The target is a CoA-binding protein from Bacteroidota.

Target sequence: MSLNTLVIGASPKPERYSFKAINMLKEYGHTVKAIGLKEMMLGDTKINKGLPDFNNIDTVTLYLGPKNQKEYYNYIMEMNPRRIIFNPGSYNPDLIGMAEEKGIEVIEACTLVMLSTGQFEEY

Starting nanobody, numbered sequentially along the chain: EVQLQASGGGFVQPGGSLRLSCAASGAIDNVLIMGWFRQAPGKEREFVSAILVMENDIHYYADSVKGRFTISRDNSKNTVYLQMNSLRAEDTATYYCAWLVEGPSGGTYKYWGQGTQVTVSS

Computed backbone of the complex, before any changes:
Amino acid sequence: MSLNTLVIGASPKPERYSFKAINMLKEYGHTVKAIGLKEMMLGDTKINKGLPDFNNIDTVTLYLGPKNQKEYYNYIMEMNPRRIIFNPGSYNPDLIGMAEEKGIEVIEACTLVMLSTGQFEEY
Amino acid sequence: EVQLQASGGGFVQPGGSLRLSCAASGAIDNVLIMGWFRQAPGKEREFVSAILVMENDIHYYADSVKGRFTISRDNSKNTVYLQMNSLRAEDTATYYCAWLVEGPSGGTYKYWGQGTQVTVSS
């Protein structure tokens, strides 16, 4: 099953977990959109700058700290994904509260572990 | 070729403890996840526990084993451990270790152990 996934906090650096997540999402057959600090290509995946208008995003996975999440609050709420994954270091009770009020599922987990264990598709 | 060897299984009464080991026969570069899986006869393989290899490792557990099992590793020996406490009959299975390494397009569980049998019975 392919789940359209938006990675916020994408990086072109191979040692970063957002980089690993993009590659692993694609390997597991998911469509990936990415937002990061600089516009560039990562293989055949575009890292976008700013707040691009993406359609049909099922899952938002966050790879940035709570300070840097503030500019995405309204963007994510308007996008209204089925769920948001808060990877290690991204915990944010403000955004979690907003998501829960809107009925968006909140998952505090590592996207890489969810993918490799089959849990990404089970939730 | 590098092989994983899982060991430490055996027979134990309910409430007992066992410690599984998973040792690599040589060095493996770019390991991202070190995992334990189990399979009971007639059932599908299921996730048990994993280490996400980071500067400070992050440990994950299936709900069915949380609070009873502890995963750890000794990087100097290329060895991963699973301490299993408060064992139940439902924990009876063949336990497999598997290591996921980084690859050009993503990561896969490239290395699998042969398995070690754990039997919990009165």

All structures and binding outcomes here are computational predictions, and none has been measured.

## Round 1: positions 100 and 109

The mutations p.Leu100Thr/p.Tyr109Phe alter the binder's CDR3, where Leu100 grazes target Met24 and Ser116, and Tyr109 hydrogen-bonds to that serine. Probably, the pair leaves the binder holding the target less tightly. No reliable bound model emerges. Either the shorter, more polar threonine or the missing tyrosine hydroxyl could be responsible.

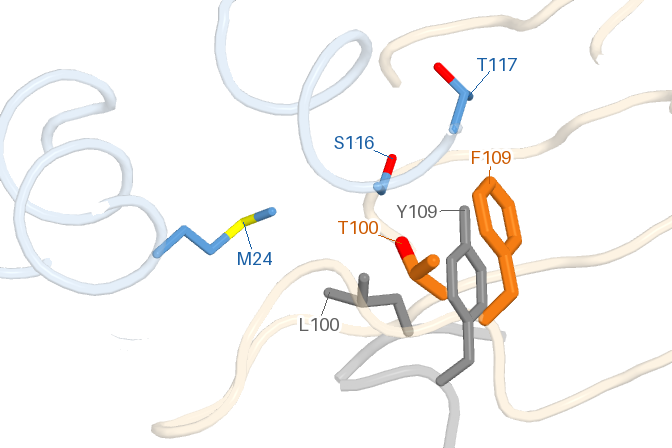
Mutations p.Leu100Thr/p.Tyr109Phe near target Met24, Ser116 and Thr117, with old side chains gray, new ones orange and target residues blue. Each close-up shows one of several predicted models, with close polar atoms joined by dashes; the discussion ignores those that don't recur across predictions.

## Round 2: tryptophan at 52

In CDR2, p.Leu52Trp replaces a leucine resting against target Tyr17 and Cys110. Predicted affinity falls. The binder's placement becomes uncertain, perhaps because the fused indole rings exceed the available space.

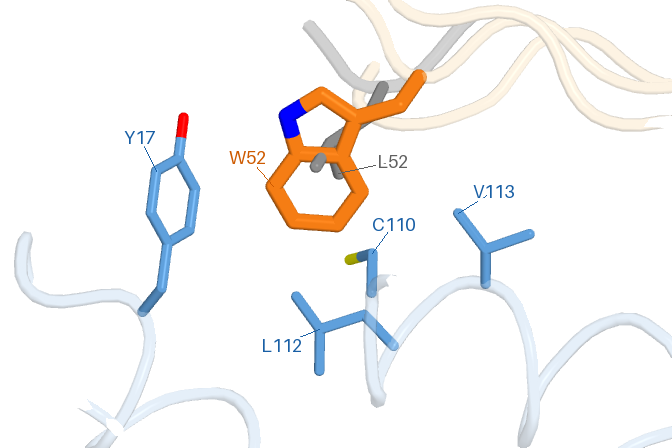
Mutation p.Leu52Trp beside target Tyr17, Cys110, Leu112 and Val113.

## Round 3: position 33

The mutation p.Ile33Gln changes a CDR1 residue lying against target Leu112 and Val113. The prediction flags a large affinity loss. No dependable complex is obtained. A polar amide presumably suits these hydrocarbon side chains poorly, since they offer it no hydrogen bonds.

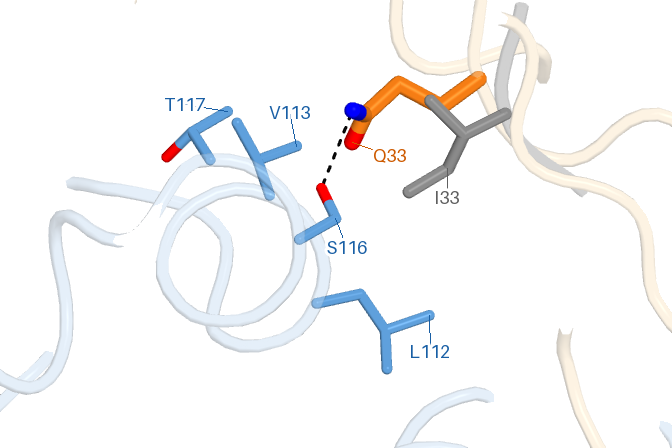
Mutation p.Ile33Gln near target Leu112 and Val113.

## Round 4: positions 52 and 106

In p.Leu52Tyr/p.Gly106Met, the leucine contacting target Tyr17 and Cys110 changes along with a CDR3 glycine that skims target Asn23, Met24 and Glu27. The result is likely a poorer binder than the template. Both mutations add bulk, but without a trustworthy model their effects cannot be separated.

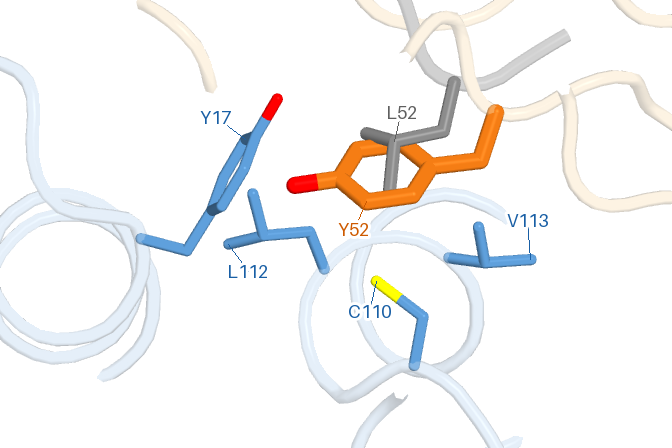
Mutation p.Leu52Tyr among target Tyr17, Cys110, Leu112 and Val113.

## Round 5: tyrosine at 52

Now p.Leu52Tyr alone replaces the leucine beside target Tyr17 and Cys110. This probably loosens binding. The bound arrangement is again uncertain, and tyrosine suffices for a loss without Met106. Its hydroxyl may be hard to accommodate in a largely nonpolar site.

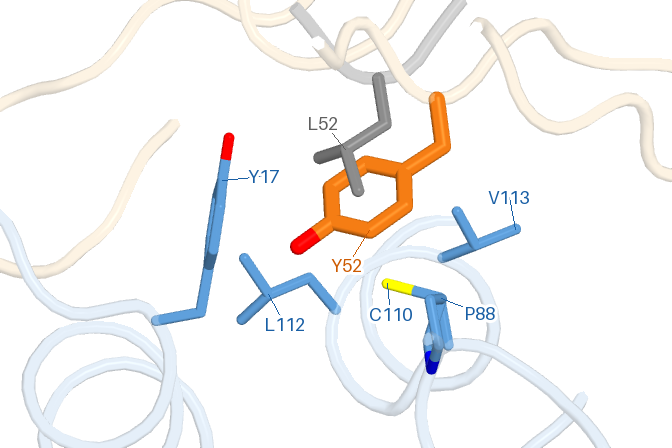
Mutation p.Leu52Tyr near target Tyr17, Pro88 and Cys110.

## Round 6: glutamate at 52

With p.Leu52Glu, an acid replaces the same leucine against target Tyr17 and Cys110. Modelled affinity falls steeply. No convincing complex results, plausibly because burying a carboxylate strips away its water without supplying a countercharge.

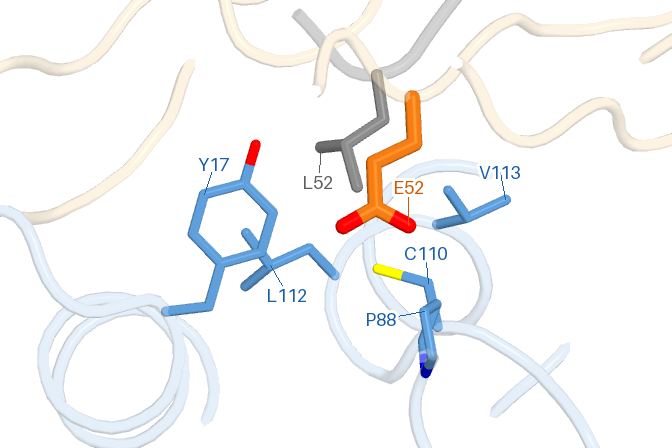
Mutation p.Leu52Glu beside target Tyr17, Cys110 and Val113.

## Round 7: positions 102 and 105

The pair p.Glu102Gln/p.Ser105Asp moves a negative charge along CDR3. Glu102 forms a salt bridge with target Lys20, while Ser105 brushes target Asn23, Met24 and Glu27. The calculation points to an affinity loss. The new contacts cannot be established. Losing the salt bridge could explain the result, as could placing an aspartate near the target's glutamate.

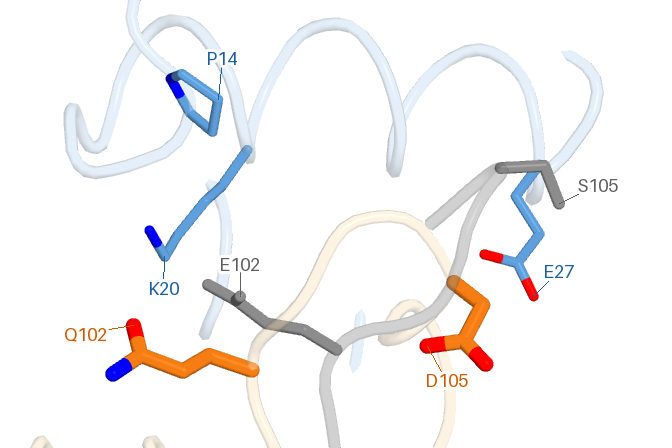
Mutations p.Glu102Gln/p.Ser105Asp with target Pro14, Lys20 and Glu27.

## Round 8: positions 107 and 110

In CDR3, p.Gly107Ser/p.Lys110Arg replaces a glycine lightly touching target Met24 and Tyr28, and a lysine with no lasting target contact. This is likely a better binder, and it becomes the template. Ser107 makes backbone hydrogen bonds with target Glu27 and Tyr28, Arg110 has no persistent partner, and framework Tyr60 gains contact with target Ala109. The loop may sit more favorably, though neither mutation can be credited alone.

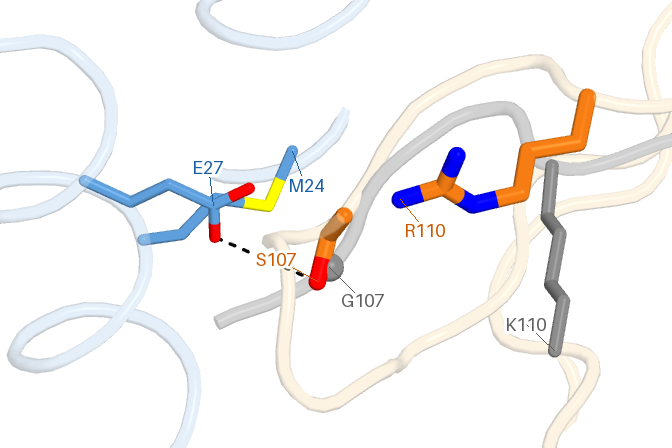
Mutations p.Gly107Ser/p.Lys110Arg with target Met24 and Glu27.

## Round 9: phenylalanine at 52

The mutation p.Leu52Phe replaces a leucine that now contacts target Tyr17, Cys110 and Leu112. Binding is probably about as tight as before, and the template keeps leucine. The ring additionally reaches target Pro88 and Val113, but the binder shifts. Its Leu100 gains target Met24, for example, while its Leu32 loses target Leu112. Such exchanges may cancel out, and a plain aromatic ring appears tolerable where tyrosine is not.

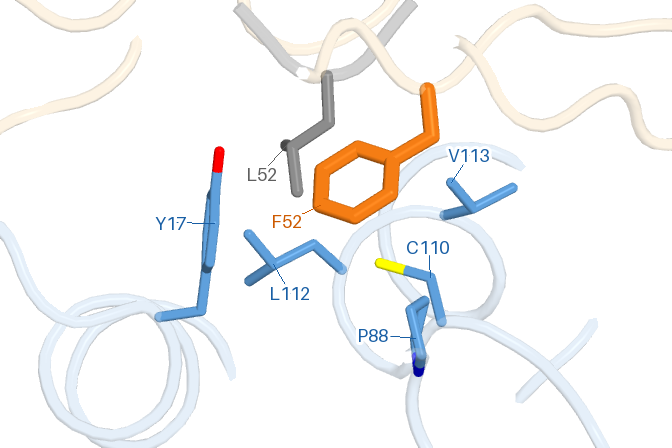
Mutation p.Leu52Phe among target Tyr17, Pro88, Cys110, Leu112 and Val113.

## Round 10: position 103

The mutation p.Gly103Leu adds a side chain to a CDR3 position with no stable target contact. Predicted affinity rises sharply, and this design becomes the template. Leu103 makes no stable contact either. Elsewhere, binder Leu52 meets target Val113, the Val53 backbone bonds to target Tyr17, and Leu100 settles against target Met24, while a few other contacts disappear. Direct contact does not explain the gain, but replacing flexible glycine may favor a loop shape suited to binding.

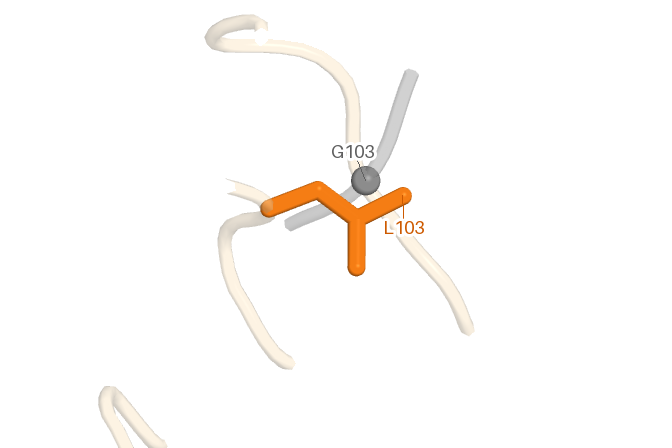
Mutation p.Gly103Leu, with no target residue close enough to be drawn.

## Round 11: glycine at 107

The reversion p.Ser107Gly removes a side chain that now only grazes target Glu27. The prediction indicates little change in affinity, so Ser107 stays. Glycine makes the same faint contact. The serine side chain thus seems dispensable in this template, whatever its role in round 8.

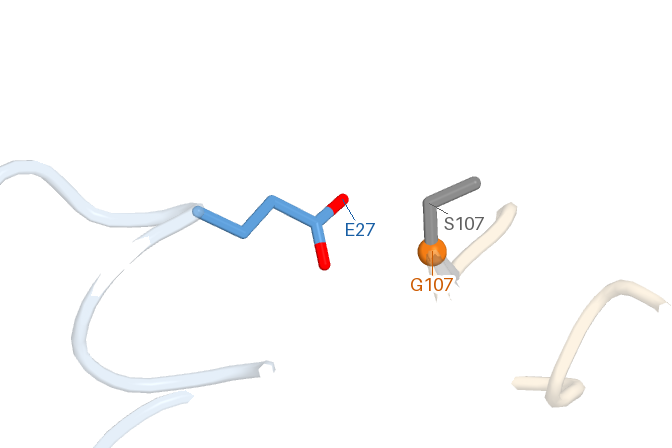
Mutation p.Ser107Gly near target Glu27.

## Round 12: asparagine at 100

With p.Leu100Asn, an amide replaces the leucine lying against target Met24. This is likely a far poorer binder than the template. Asn100 hydrogen-bonds to target Ser116, and the binder's Gly106 backbone bonds to target Asn23, but the methionine contact is gone. The new bonds apparently cannot repay the lost hydrophobic burial.

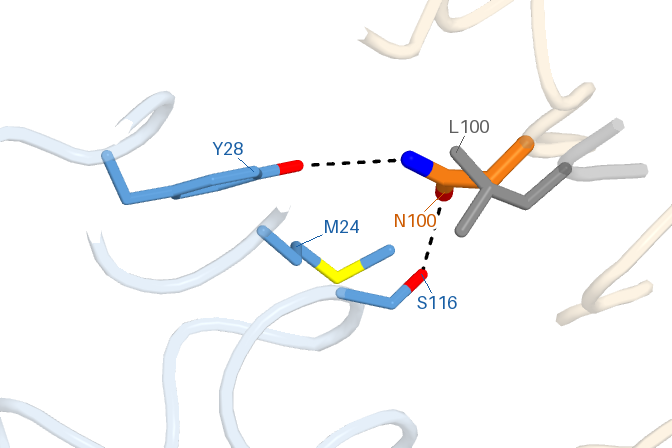
Mutation p.Leu100Asn with target Met24, Tyr28 and Ser116.

## Round 13: tyrosine at 106

The mutation p.Gly106Tyr places a ring where glycine skims target Asn23. It probably tightens binding, and it joins the template. Tyr106 lies against target Pro14 and Phe19. Proline and phenylalanine rings are good partners for an aromatic side chain, so the gain plausibly comes from covering additional nonpolar surface.

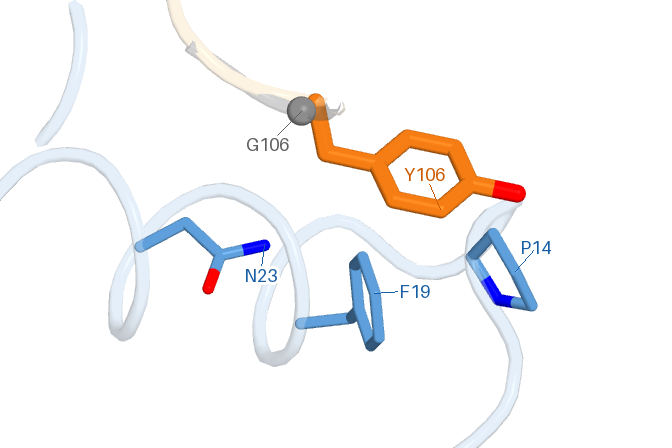
Mutation p.Gly106Tyr beside target Pro14, Phe19 and Asn23.

## Round 14: lysine at 107

In p.Ser107Lys, a positive side chain replaces the serine at the fringe of target Glu27. Computed affinity holds steady, and the template is unchanged. Lysine also just brushes the glutamate, although binder Thr108 gains contact with target Met24. No salt bridge forms, suggesting that a nearby opposite charge is not enough.

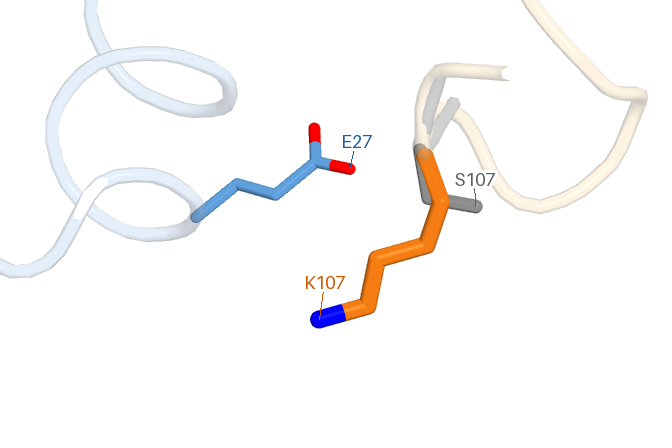
Mutation p.Ser107Lys near target Glu27.

## Round 15: positions 100 and 102

The pair p.Leu100Val/p.Glu102Met alters the leucine against target Met24 and the glutamate paired with target Lys20. The model signals an affinity loss. Val100 scarcely reaches target Met24 and Ser116, and Met102 lies along the lysine without a salt bridge. Either change could be costly, and new contacts from binder Tyr106 and Thr108 seem not to compensate.

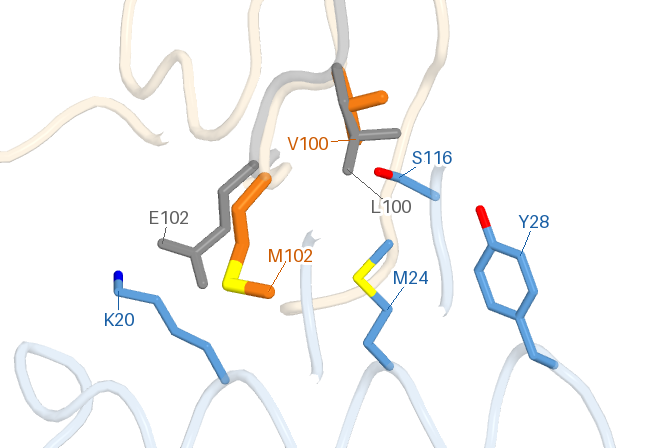
Mutations p.Leu100Val/p.Glu102Met with target Lys20, Met24 and Ser116.

## Round 16: aspartate at 52

The mutation p.Leu52Asp replaces a leucine now nestled against target Cys110 and Val113. The design is expected to bind far more weakly than the template. Asp52 leaves both partners and hydrogen-bonds to target Tyr17, whose bond to the binder's Val53 backbone passes to that of Glu55. As with glutamate, a charge seems a poor substitute for hydrophobic contact here.

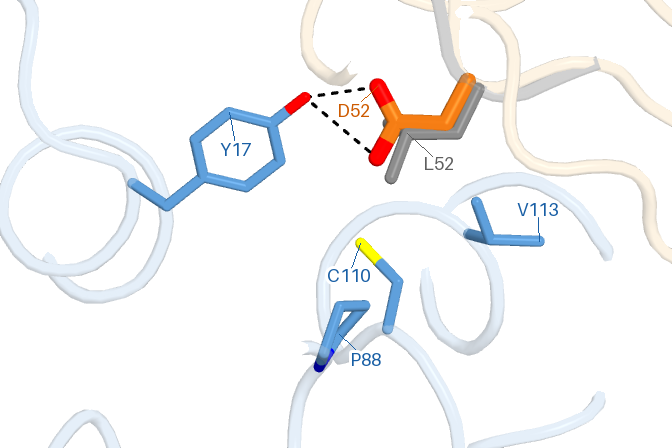
Mutation p.Leu52Asp among target Tyr17, Pro88, Cys110 and Val113.

## Round 17: positions 106 and 109

In p.Tyr106Gly/p.Tyr109Arg, one binder tyrosine covers target Pro14 and Phe19, while the other no longer has a consistent target contact. Probably, the pair leaves binding much weaker. Gly106 merely grazes target Asn23, and Arg109 finds no steady partner. Undoing round 13 presumably explains part of the loss. Arginine may also disturb the loop, but it is not tested alone.

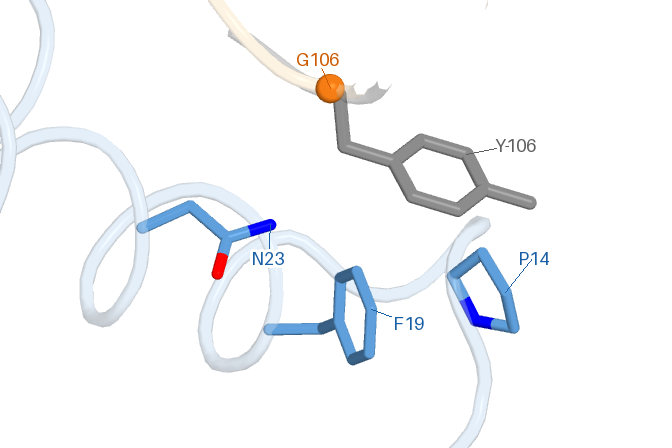
Mutation p.Tyr106Gly near target Pro14, Phe19 and Asn23.

## What the predictions favor

The best design comes from round 13 and carries p.Gly103Leu/p.Gly106Tyr/p.Gly107Ser/p.Lys110Arg. It has a confidently modelled interface and is predicted to bind far better than the starting nanobody.

Final sequence: EVQLQASGGGFVQPGGSLRLSCAASGAIDNVLIMGWFRQAPGKEREFVSAILVMENDIHYYADSVKGRFTISRDNSKNTVYLQMNSLRAEDTATYYCAWLVELPSYSTYRYWGQGTQVTVSS

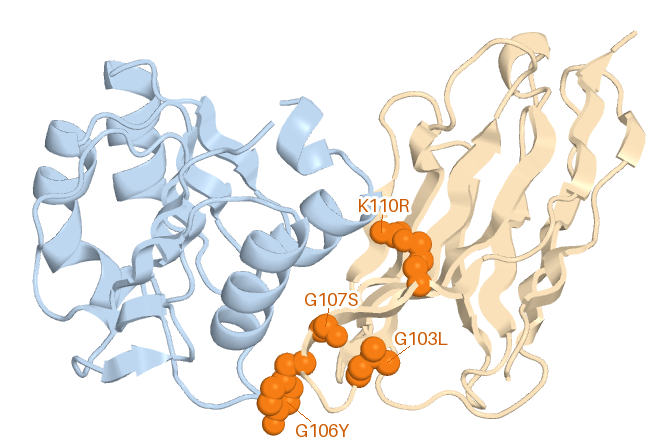
The final complex, with the target pale blue, the binder pale orange and side chains that differ from the start as orange spheres.

The predictions favor nonpolar side chains over the target's Cys110, Leu112 and Val113. Binder Ile33 and Leu52 serve this patch, supported by Tyr60, and phenylalanine is tolerated at 52. Nearby, framework Phe37 and Phe47 meet target Thr117, while the Val53 backbone and Met54 engage target Tyr17.

In CDR3, the models favor leucine at 100 against target Met24, tyrosine at 106 against target Pro14 and Phe19, and leucine at 103, which probably acts indirectly. Glu102 appears worth keeping opposite target Lys20, although it is never mutated alone. In the final model, binder Thr108 hydrogen-bonds to target Glu27, and Arg110 to target Tyr28 and the Ser116 backbone, but their separate contributions are unknown. Position 107 accepts glycine, serine or lysine.

The predictions argue against glutamine at 33, asparagine at 100, and acids, tyrosine or tryptophan at 52. Above all, they disfavor trading a fitted hydrophobic side chain for a polar one, even when the replacement finds a hydrogen bond.